The binder covers a shallow hydrophobic pocket on its target, a peptidyl-prolyl cis-trans isomerase, along with the loops and the exposed tryptophan around the rim. It is a 67-residue minibinder with three helices and a short C-terminal tail. Nothing here has been assayed: the structures and all effects on binding are a model's predictions.

Target sequence: MPRQPGTYAIFNTSEGNIVCRLFEKDAPKTLQNFTELAEGKREWVHPNTRKKSSDRLYDGTIFHRVIPNFMIQGGDPQGTGMGGPGYQFEDETRGSSHKFDKPGKLAMANAGPNTNGSQFFITVAATDWLTGKHTIFGEVIEGQDVVDKIANLPRGRQDRPNKDVKLQSVEIERV

Starting binder sequence: MKLSDLSKEELIDFKYEAIRFFIAKMEKHKGLSDEAFIKSVLKEFFEKNGVEFENNEEDFEVLQYIP

Co-folded model of the target and the binder:
């Protein structure tokens, strides 16, 4: 059955696939940043080498932090939670109707207002206290069971999975 | 000590410990994450960790930003 018109992100992980519908109208800057980083269509600065890159940023990254009953977090090319693409951009929360009122929200991690980079998280529970503080730019339409599985994998210090969970690629599908 | 005394790395760890503490409290507290509930959880967590709870925006931001 064909998907409805829209933009979708397919997360090919070592634990299975996750498909998110992206919110073109609510978070256009965030969506452009995410899809261009995923497709290697945006220049960024690798935090380890401090050199410019146009590689597909998310390919081969990990979910470096997973917390049961909360979320899974990834999208750091450094794989530590301290990295990003070498730039930050504004939140897209004002005027948005999206809330953290159920599982399966795709949102940008940040270090406070207007500090979005490349890191993102996908929720496994309602996290309503985050509404208005993080740009929600998509929602899971397939593979919430994969997200839930990843969130519950054995983890050590700083909630890092004991065995790396790879984000092998992020493919953008425009229907 | 004050929240502002923490290093960047210490603050990140503190935030995620606070989040885990909050989630455990949420499992027993049905319904809304209203300001009163958030405040009570933050105050308890700060006290347990020897950090002064000043009841200001920075204290609440401990739970609000996922670094």
């Amino acid at each position: 059955m064909p998907r409805q018109p829209g933009t979708y992100a397919i997360f090919n992980t070592s634990e299975g696939n996750i498909v998110c519908r992206l919110f073109e109208k609510d978070a256009p800057k965030t969506l452009q940043n995410f899809t261009e980083l995923a497709e290697g269509k945006r220049e960024w600065v690798h935090p380890n080498t401090r050199k410019k890159s146009s590689d597909r940023l998310y390919d081969g990254t990990i979910f470096h932090r997973v917390i049961p009953n909360f979320m899974i977090q990834g999208g750091d090319p450094q794989g530590t939670g301290m990295g990003g693409p070498g730039y930050q951009f504004e939140d897209e929360t004002r005027g948005s109707s999206h809330k953290f009122d159920k599982p399966g929200k795709l949102a940008m991690a940040n270090a406070g207002p207007n500090t979005n980079g490349s890191q993102f998280f996908i929720t496994v529970a309602a996290t309503d206290w985050l509404t208005g503080k993080h740009t929600i730019f998509g929602e899971v339409i397939e593979g919430q069971d994969v997200v839930d599985k990843i969130a519950n994998l054995p983890r050590g210090r700083q909630d890092r999975p004991n065995k790396d969970v790879k984000l092998q690629s992020v493919e953008i599908e425009r229907v | 000590m004050k929240l502002s005394d923490l290093s960047k790395e210490e603050l990140i760890d503190f935030k995620y410990e606070a989040i885990r503490f909050f989630i455990a409290k949420m499992e027993k507290h049905k319904g809304l994450s209203d300001e009163a509930f958030i405040k009570s959880v933050l105050k308890e967590f700060f006290e347990k960790n020897g950090v002064e709870f000043e009841n200001n925006e920075e204290d609440f931001e401990v739970l609000q930003y996922i670094p």

The target's Phe70, Phe121, Leu130 and His134 line the pocket, with Trp129 and Lys133 at its edge. The binder's tail lies across this site, while its first helix runs alongside, passing the target's Met82, Arg65, Asp159 and Asn69. Each round makes one swap in the working design, the best so far, which at first is the starting sequence.

Round 1 is Phe22Val, in the first helix, where the binder's phenylalanine rests against the target's Trp129. The variant is expected to be a weaker binder, and Phe22 stays. Valine finds no lasting partner on the target. The binder's Ile38 now meets Trp129, but its Ile12 leaves the target's Met82 and its Asp13 loses a hydrogen bond to Gln158. Valine is probably too short to replace a ring beside the tryptophan.

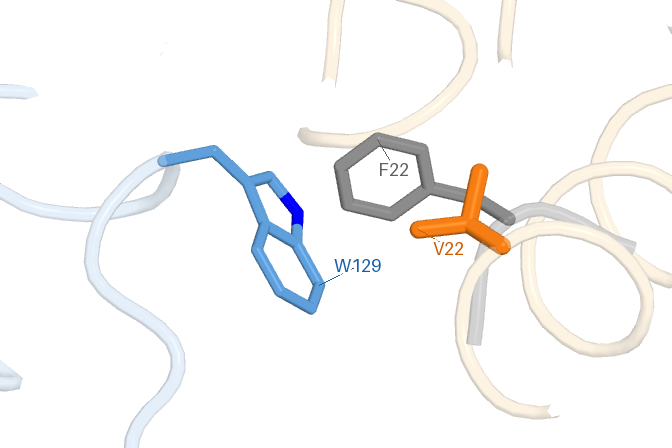
Phe22Val beside the target's Trp129, with the old side chain in gray, the new one in orange and the target in blue. The close-ups each come from a single predicted structure, whose polar contacts are dashed; the text follows the consensus of the predictions, so the two can differ.

Round 2 makes Glu27Val, farther along that helix, replacing a glutamate that hydrogen-bonds to the target's Asn69. This is expected to be a stronger binder, and it becomes the working design. Valine lies against Asn69, while the binder's Ser33 trades a hydrogen bond with the target's Asp128 for contact with Trp129. An exposed hydrogen bond competes with water and is often worth little, so a compact nonpolar contact may serve better at this edge.

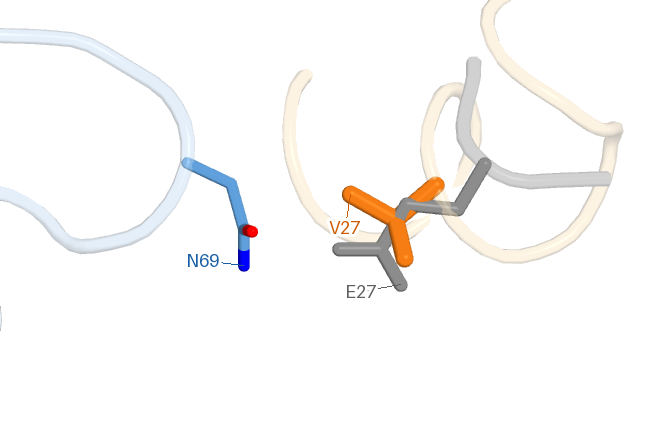
Glu27Val next to the target's Asn69.

Round 3 turns to the tail with Tyr65Ile. The tyrosine sits outside the pocket, against the target's Gly112, Pro113 and Lys133. A weaker binder is expected, so the swap is dropped. Ile65 enters the pocket, touching Phe70, Met71, Gln73, Ala109, Phe121, Leu130 and His134 and making backbone hydrogen bonds to Asn110 and His134. Meanwhile the binder's Ile66 loses its hold on Phe70 and Asn110. The tail appears to slip by one residue, so the new contacts largely replace those a neighbor already made, and the tyrosine's grip on the rim is gone.

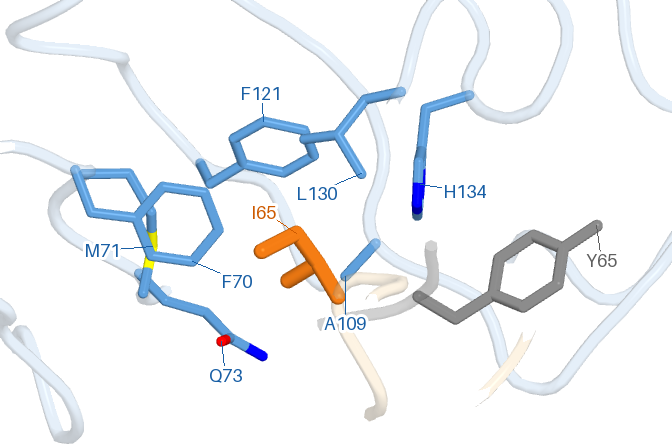
Tyr65Ile, with the old binder laid onto the new pose, among the target's Phe70, Met71, Gln73, Ala109, Phe121, Leu130 and His134.

In round 4, Ile23Val trims a first-helix side chain that touches the target's Asn69, Phe70 and Trp129. The result is expected to bind about as well, and the working design keeps Ile23. Valine still reaches Asn69 and Phe70, though both it and the binder's Ser33 are out of contact with Trp129. Those particular contacts with the tryptophan seem dispensable.

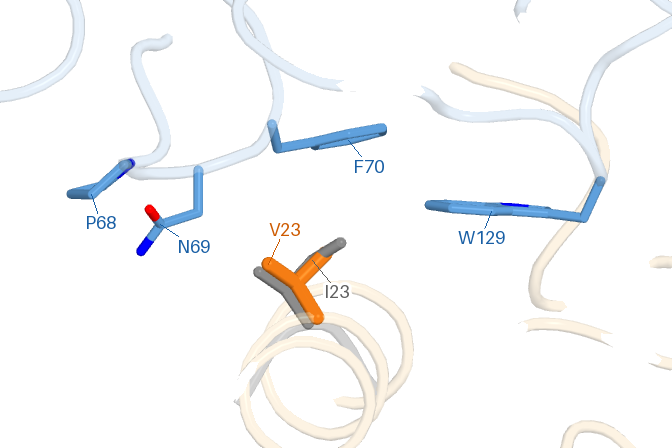
Ile23Val with the target's Pro68, Asn69, Phe70 and Trp129.

Round 5 is Gln64Thr, at the end of the third helix. The glutamine leans on the target's Lys133, and its backbone hydrogen-bonds to His134. Predicted binding is essentially unchanged, and Gln64 remains. Threonine keeps the Lys133 contact without the hydrogen bond, which suggests that this bond contributes little.

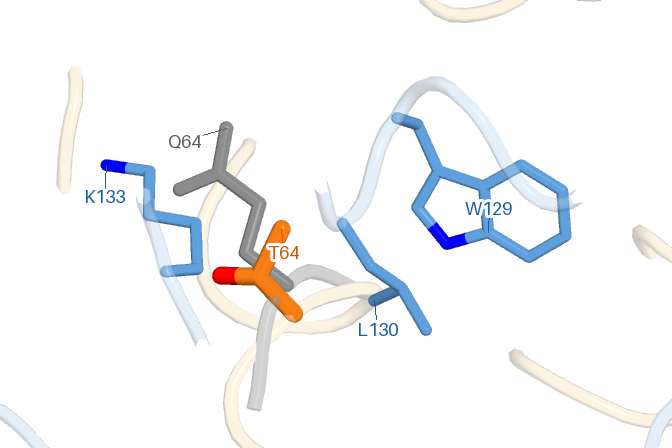
Gln64Thr near the target's Trp129, Leu130 and Lys133.

Round 6, Gln64Trp, puts a much larger side chain in place of the same glutamine beside the target's Lys133 and His134. It is expected to be neither a stronger nor a weaker binder and is not carried forward. Tryptophan preserves both interactions but finds no new partner. Its extra bulk probably faces solvent.

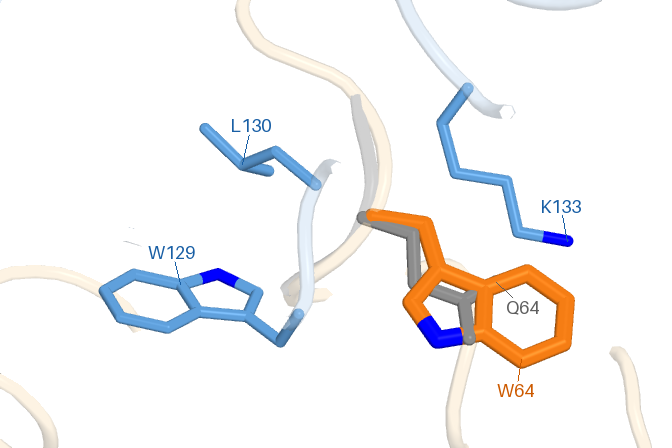
Gln64Trp near the target's Trp129, Leu130 and Lys133.

Round 7 tries Ile23Gln, placing an amide where isoleucine meets the target's Asn69, Phe70 and Trp129. The variant is expected to be a much weaker binder and is set aside. Glutamine hydrogen-bonds to the backbone of Asn69 and still touches Phe70, but not Trp129. The binder's Val27 and Ser33 lose their contacts with Asn69 and Trp129, and its Tyr16 moves from the target's Gln158 to Ile67 and Gln73. Since valine also gave up Trp129 at no evident cost, the likelier problem is polarity: one hydrogen bond may not repay stripping water from an amide next to Phe70.

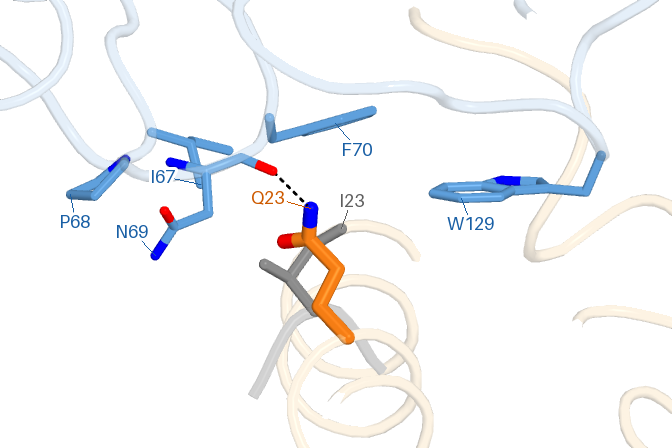
Ile23Gln among the target's Ile67, Pro68, Asn69, Phe70 and Trp129.

In round 8 the swap is Arg20Tyr, in the middle of the first helix, where arginine forms a salt bridge with the target's Asp159. A far weaker binder is expected, and Arg20 is retained. The binder adopts a different pose, with the tyrosine against the target's Pro113. The charge pair plausibly helps fix the helix in place, something a neutral ring cannot do in the same way.

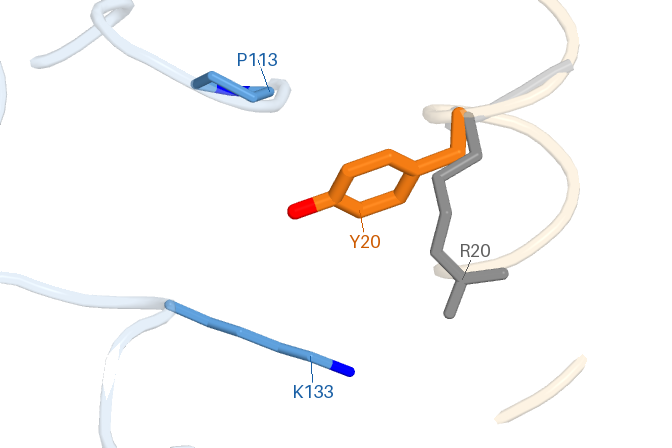
Arg20Tyr, with the old binder laid onto the new pose, near the target's Pro113 and Lys133.

Round 9, Tyr16Ile, lies one helical turn earlier, where the tyrosine rests on the target's Arg65 and Gln158. The model expects a binder of similar strength, so Tyr16 stays. Isoleucine touches the same residues. The position seems to need some bulk against these long side chains, but neither the ring nor its hydroxyl.

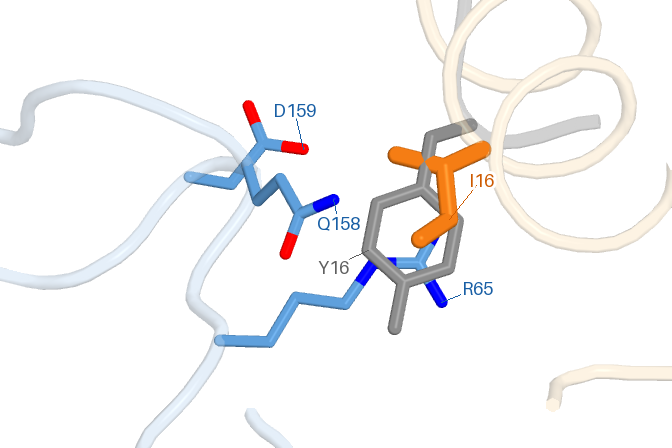
Tyr16Ile with the target's Arg65, Gln158 and Asp159.

Round 10 makes Ile66His in the tail. The isoleucine fills the pocket formed by the target's Phe70, Phe121, Leu130 and His134, while its backbone hydrogen-bonds to Asn110 and His134. This variant is expected to be a much weaker binder and is discarded. The pose shifts, histidine keeps only the backbone bond to Asn110, and the binder's Met26 and Ser33 come away from the target's Trp129. A flat, polar ring is probably a poor match for a pocket that accommodates a branched hydrocarbon.

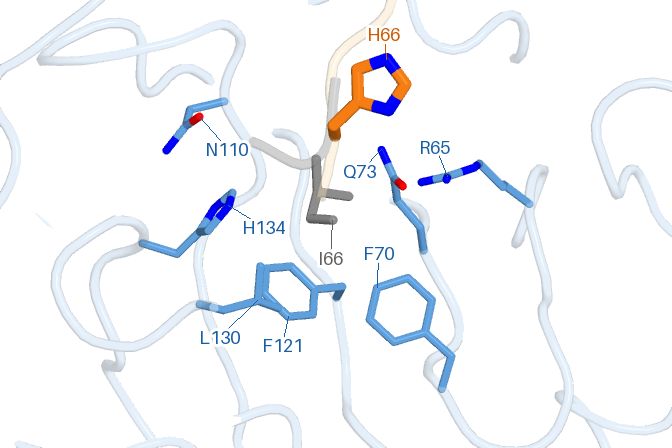
Ile66His among the target's Arg65, Phe70, Gln73, Asn110, Phe121, Leu130 and His134.

Round 11 is Ile19Ser, at a first-helix position that presses on the target's Phe70. The prediction is for a far weaker binder, and Ile19 is kept. Serine only grazes the target's Arg65, and the binder shifts. Its tail picks up contacts with Arg65, Met82 and Phe70, but its Ile23 leaves Asn69 and Trp129, and its Leu63 loses a backbone hydrogen bond to Trp129. Nonpolar cover over Phe70 likely seats the helix, and serine is too small and polar to supply it.

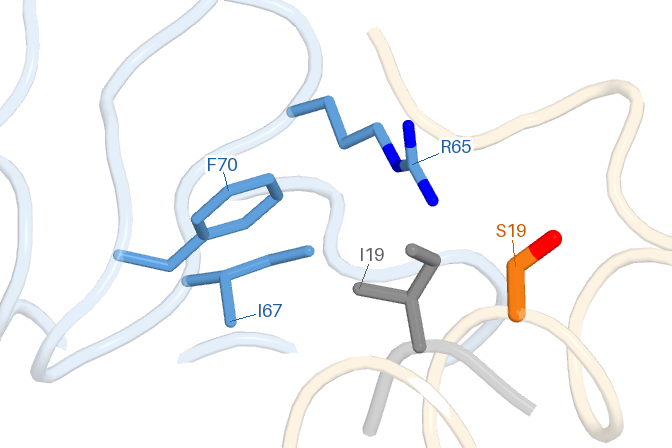
Ile19Ser with the target's Arg65, Ile67 and Phe70.

In round 12, Leu63Ala shortens a third-helix residue whose link to the target is that backbone hydrogen bond to Trp129. The outcome is expected to be a much weaker binder, so the swap is not adopted. Alanine keeps the bond, and the only contact lost is between the binder's Ser33 and Trp129, a loss tolerated in round 4. The contacts do not explain so large an effect. The leucine may support the binder's own fold where the tail emerges.

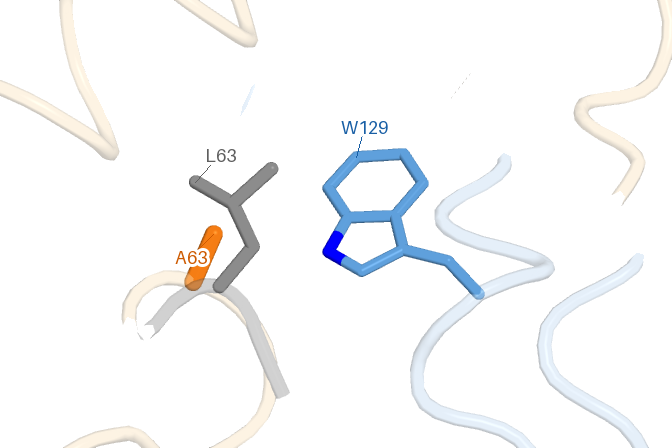
Leu63Ala beside the target's Trp129.

Round 13, Leu63Val, puts a branched side chain of intermediate size at the same backbone link to the target's Trp129. It too is expected to be a far weaker binder, and Leu63 stays. The model cannot place this variant reliably, so there are no new contacts to interpret. Valine is shorter than leucine and less comfortable in a helix. Because alanine favors helices and also fares badly, leucine's reach and shape seem the better explanation.

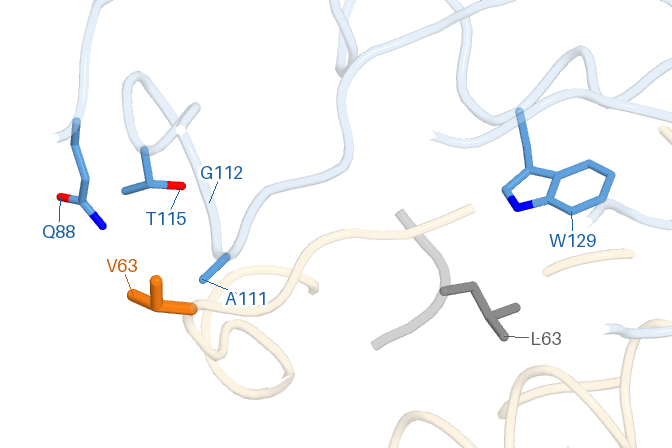
Leu63Val, laid onto the earlier design's pose, with the target's Gln88, Ala111, Gly112, Thr115 and Trp129.

Round 14 moves to the early part of the first helix with Ile12Leu, where isoleucine touches the target's Met82. Binding is expected to be about the same, and the working design is unchanged. Leucine only brushes the methionine. Rearranging a side chain of the same size apparently matters little here.

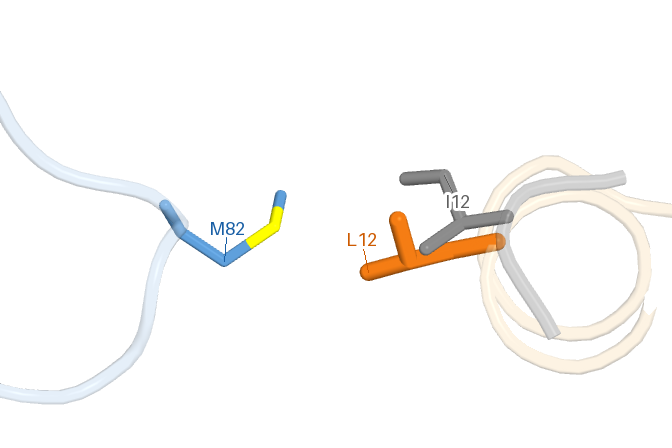
Ile12Leu next to the target's Met82.

Round 15, Ile12Phe, exchanges that isoleucine on the target's Met82 for an aromatic residue. The variant is expected to be a stronger binder and becomes the working design, with Val27 still in place. The ring lies against both Gly81 and Met82, and the binder's Ile23 gains contact with the target's Ile67. A longer side chain may cover this loop more fully than isoleucine or leucine can.

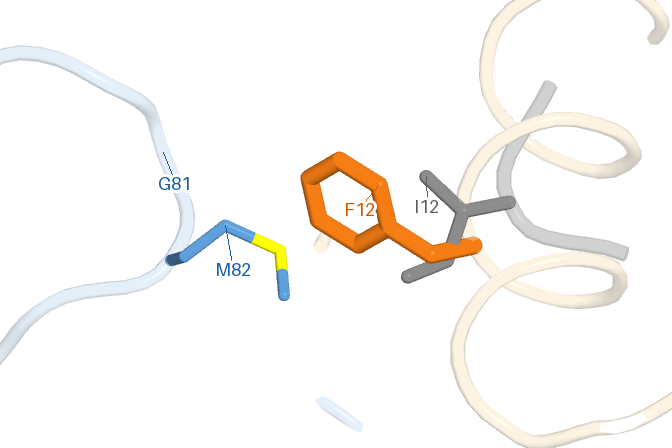
Ile12Phe with the target's Gly81 and Met82.

Round 16 follows with Phe12Arg, replacing the ring on the target's Gly81 and Met82 with a long, charged side chain. A comparable binder is expected, and Phe12 is kept. Arginine holds on to Met82 but not Gly81, and the contact between the binder's Ile23 and the target's Ile67 disappears. Neither contact gained in round 15 therefore seems essential. What arginine shares with phenylalanine is size and reach, and its aliphatic stem may serve against the methionine.

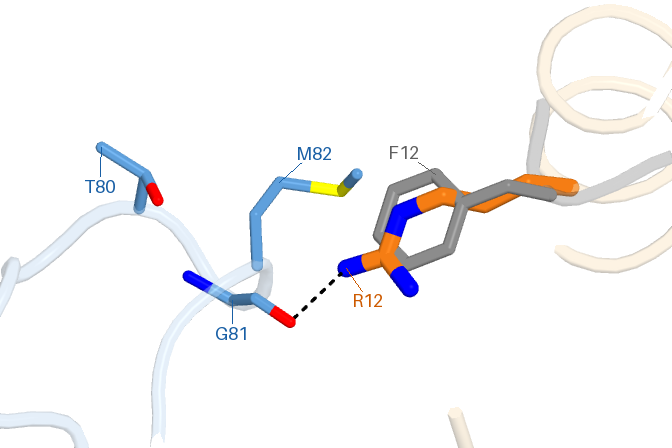
Phe12Arg with the target's Thr80, Gly81 and Met82.

Round 17 is Gln64Asp, at the glutamine that touches the target's Lys133 and bonds through its backbone to His134. This is expected to be a weaker binder, and Gln64 remains. Aspartate keeps both interactions and adds a salt bridge to Lys133. Elsewhere, the binder's Ile19 gains contact with Trp129, while its Phe12 and Ile23 lose the target's Gly81 and Ile67. These changes do not clearly account for the result. An exposed salt bridge may be worth too little to offset aspartate's poor fit in a helix or the cost of partly burying its charge.

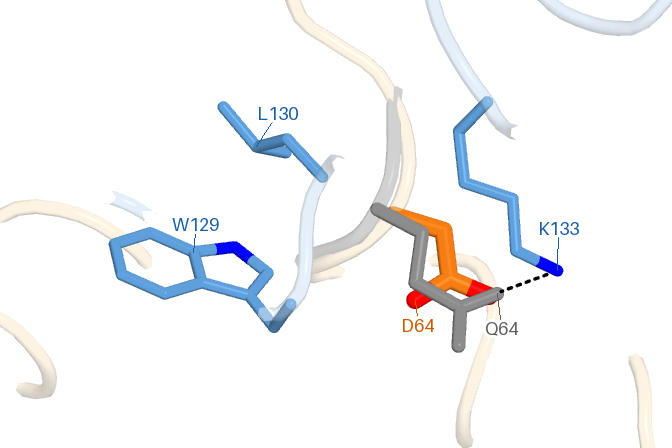
Gln64Asp near the target's Trp129, Leu130 and Lys133.

The best design overall carries Glu27Val and Ile12Phe. It is expected to be a much stronger binder than the starting design, and its interface is predicted with confidence.

Final binder sequence: MKLSDLSKEELFDFKYEAIRFFIAKMVKHKGLSDEAFIKSVLKEFFEKNGVEFENNEEDFEVLQYIP

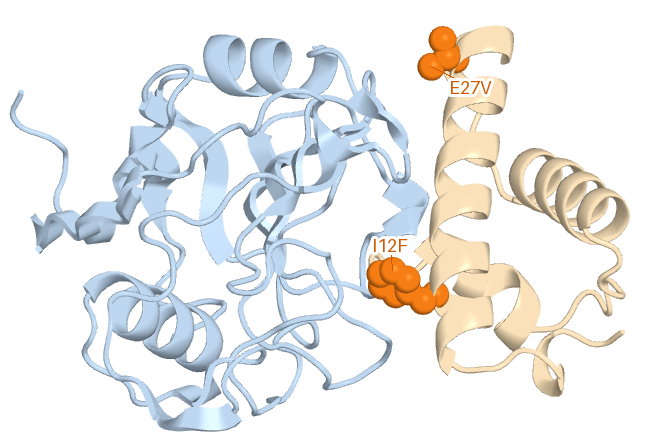
The whole final complex, with the target in pale blue, the binder in pale orange and the changed side chains, Phe12 and Val27, as orange spheres.

On this target, the predictions favor a hydrophobic center held in position by its surroundings. The binder's Ile66 fills the pocket and pairs its backbone with the target's Asn110, while Tyr65 stays on the rim. Along the first helix, nonpolar side chains at binder positions 19 and 23 cover the target's Phe70, the ring of Phe22 meets Trp129, and Arg20 pairs with Asp159. Leucine is favored at binder position 63, although its contact with the target is through the backbone. The predicted gains lie toward the ends of the first helix, with a large side chain at 12 against the target's Met82 and a small nonpolar one at 27 against Asn69.

Binder positions 16 and 64 are more forgiving, though no swap tried there improves predicted binding. The predictions argue against polar residues at 19, 23 and 66, smaller ones at 22 and 63, tyrosine in place of the charge at 20, aspartate at 64, and an isoleucine at 65 that can compete for the pocket. They favor keeping the central packing and the tail's register over adding a hydrogen bond or salt bridge.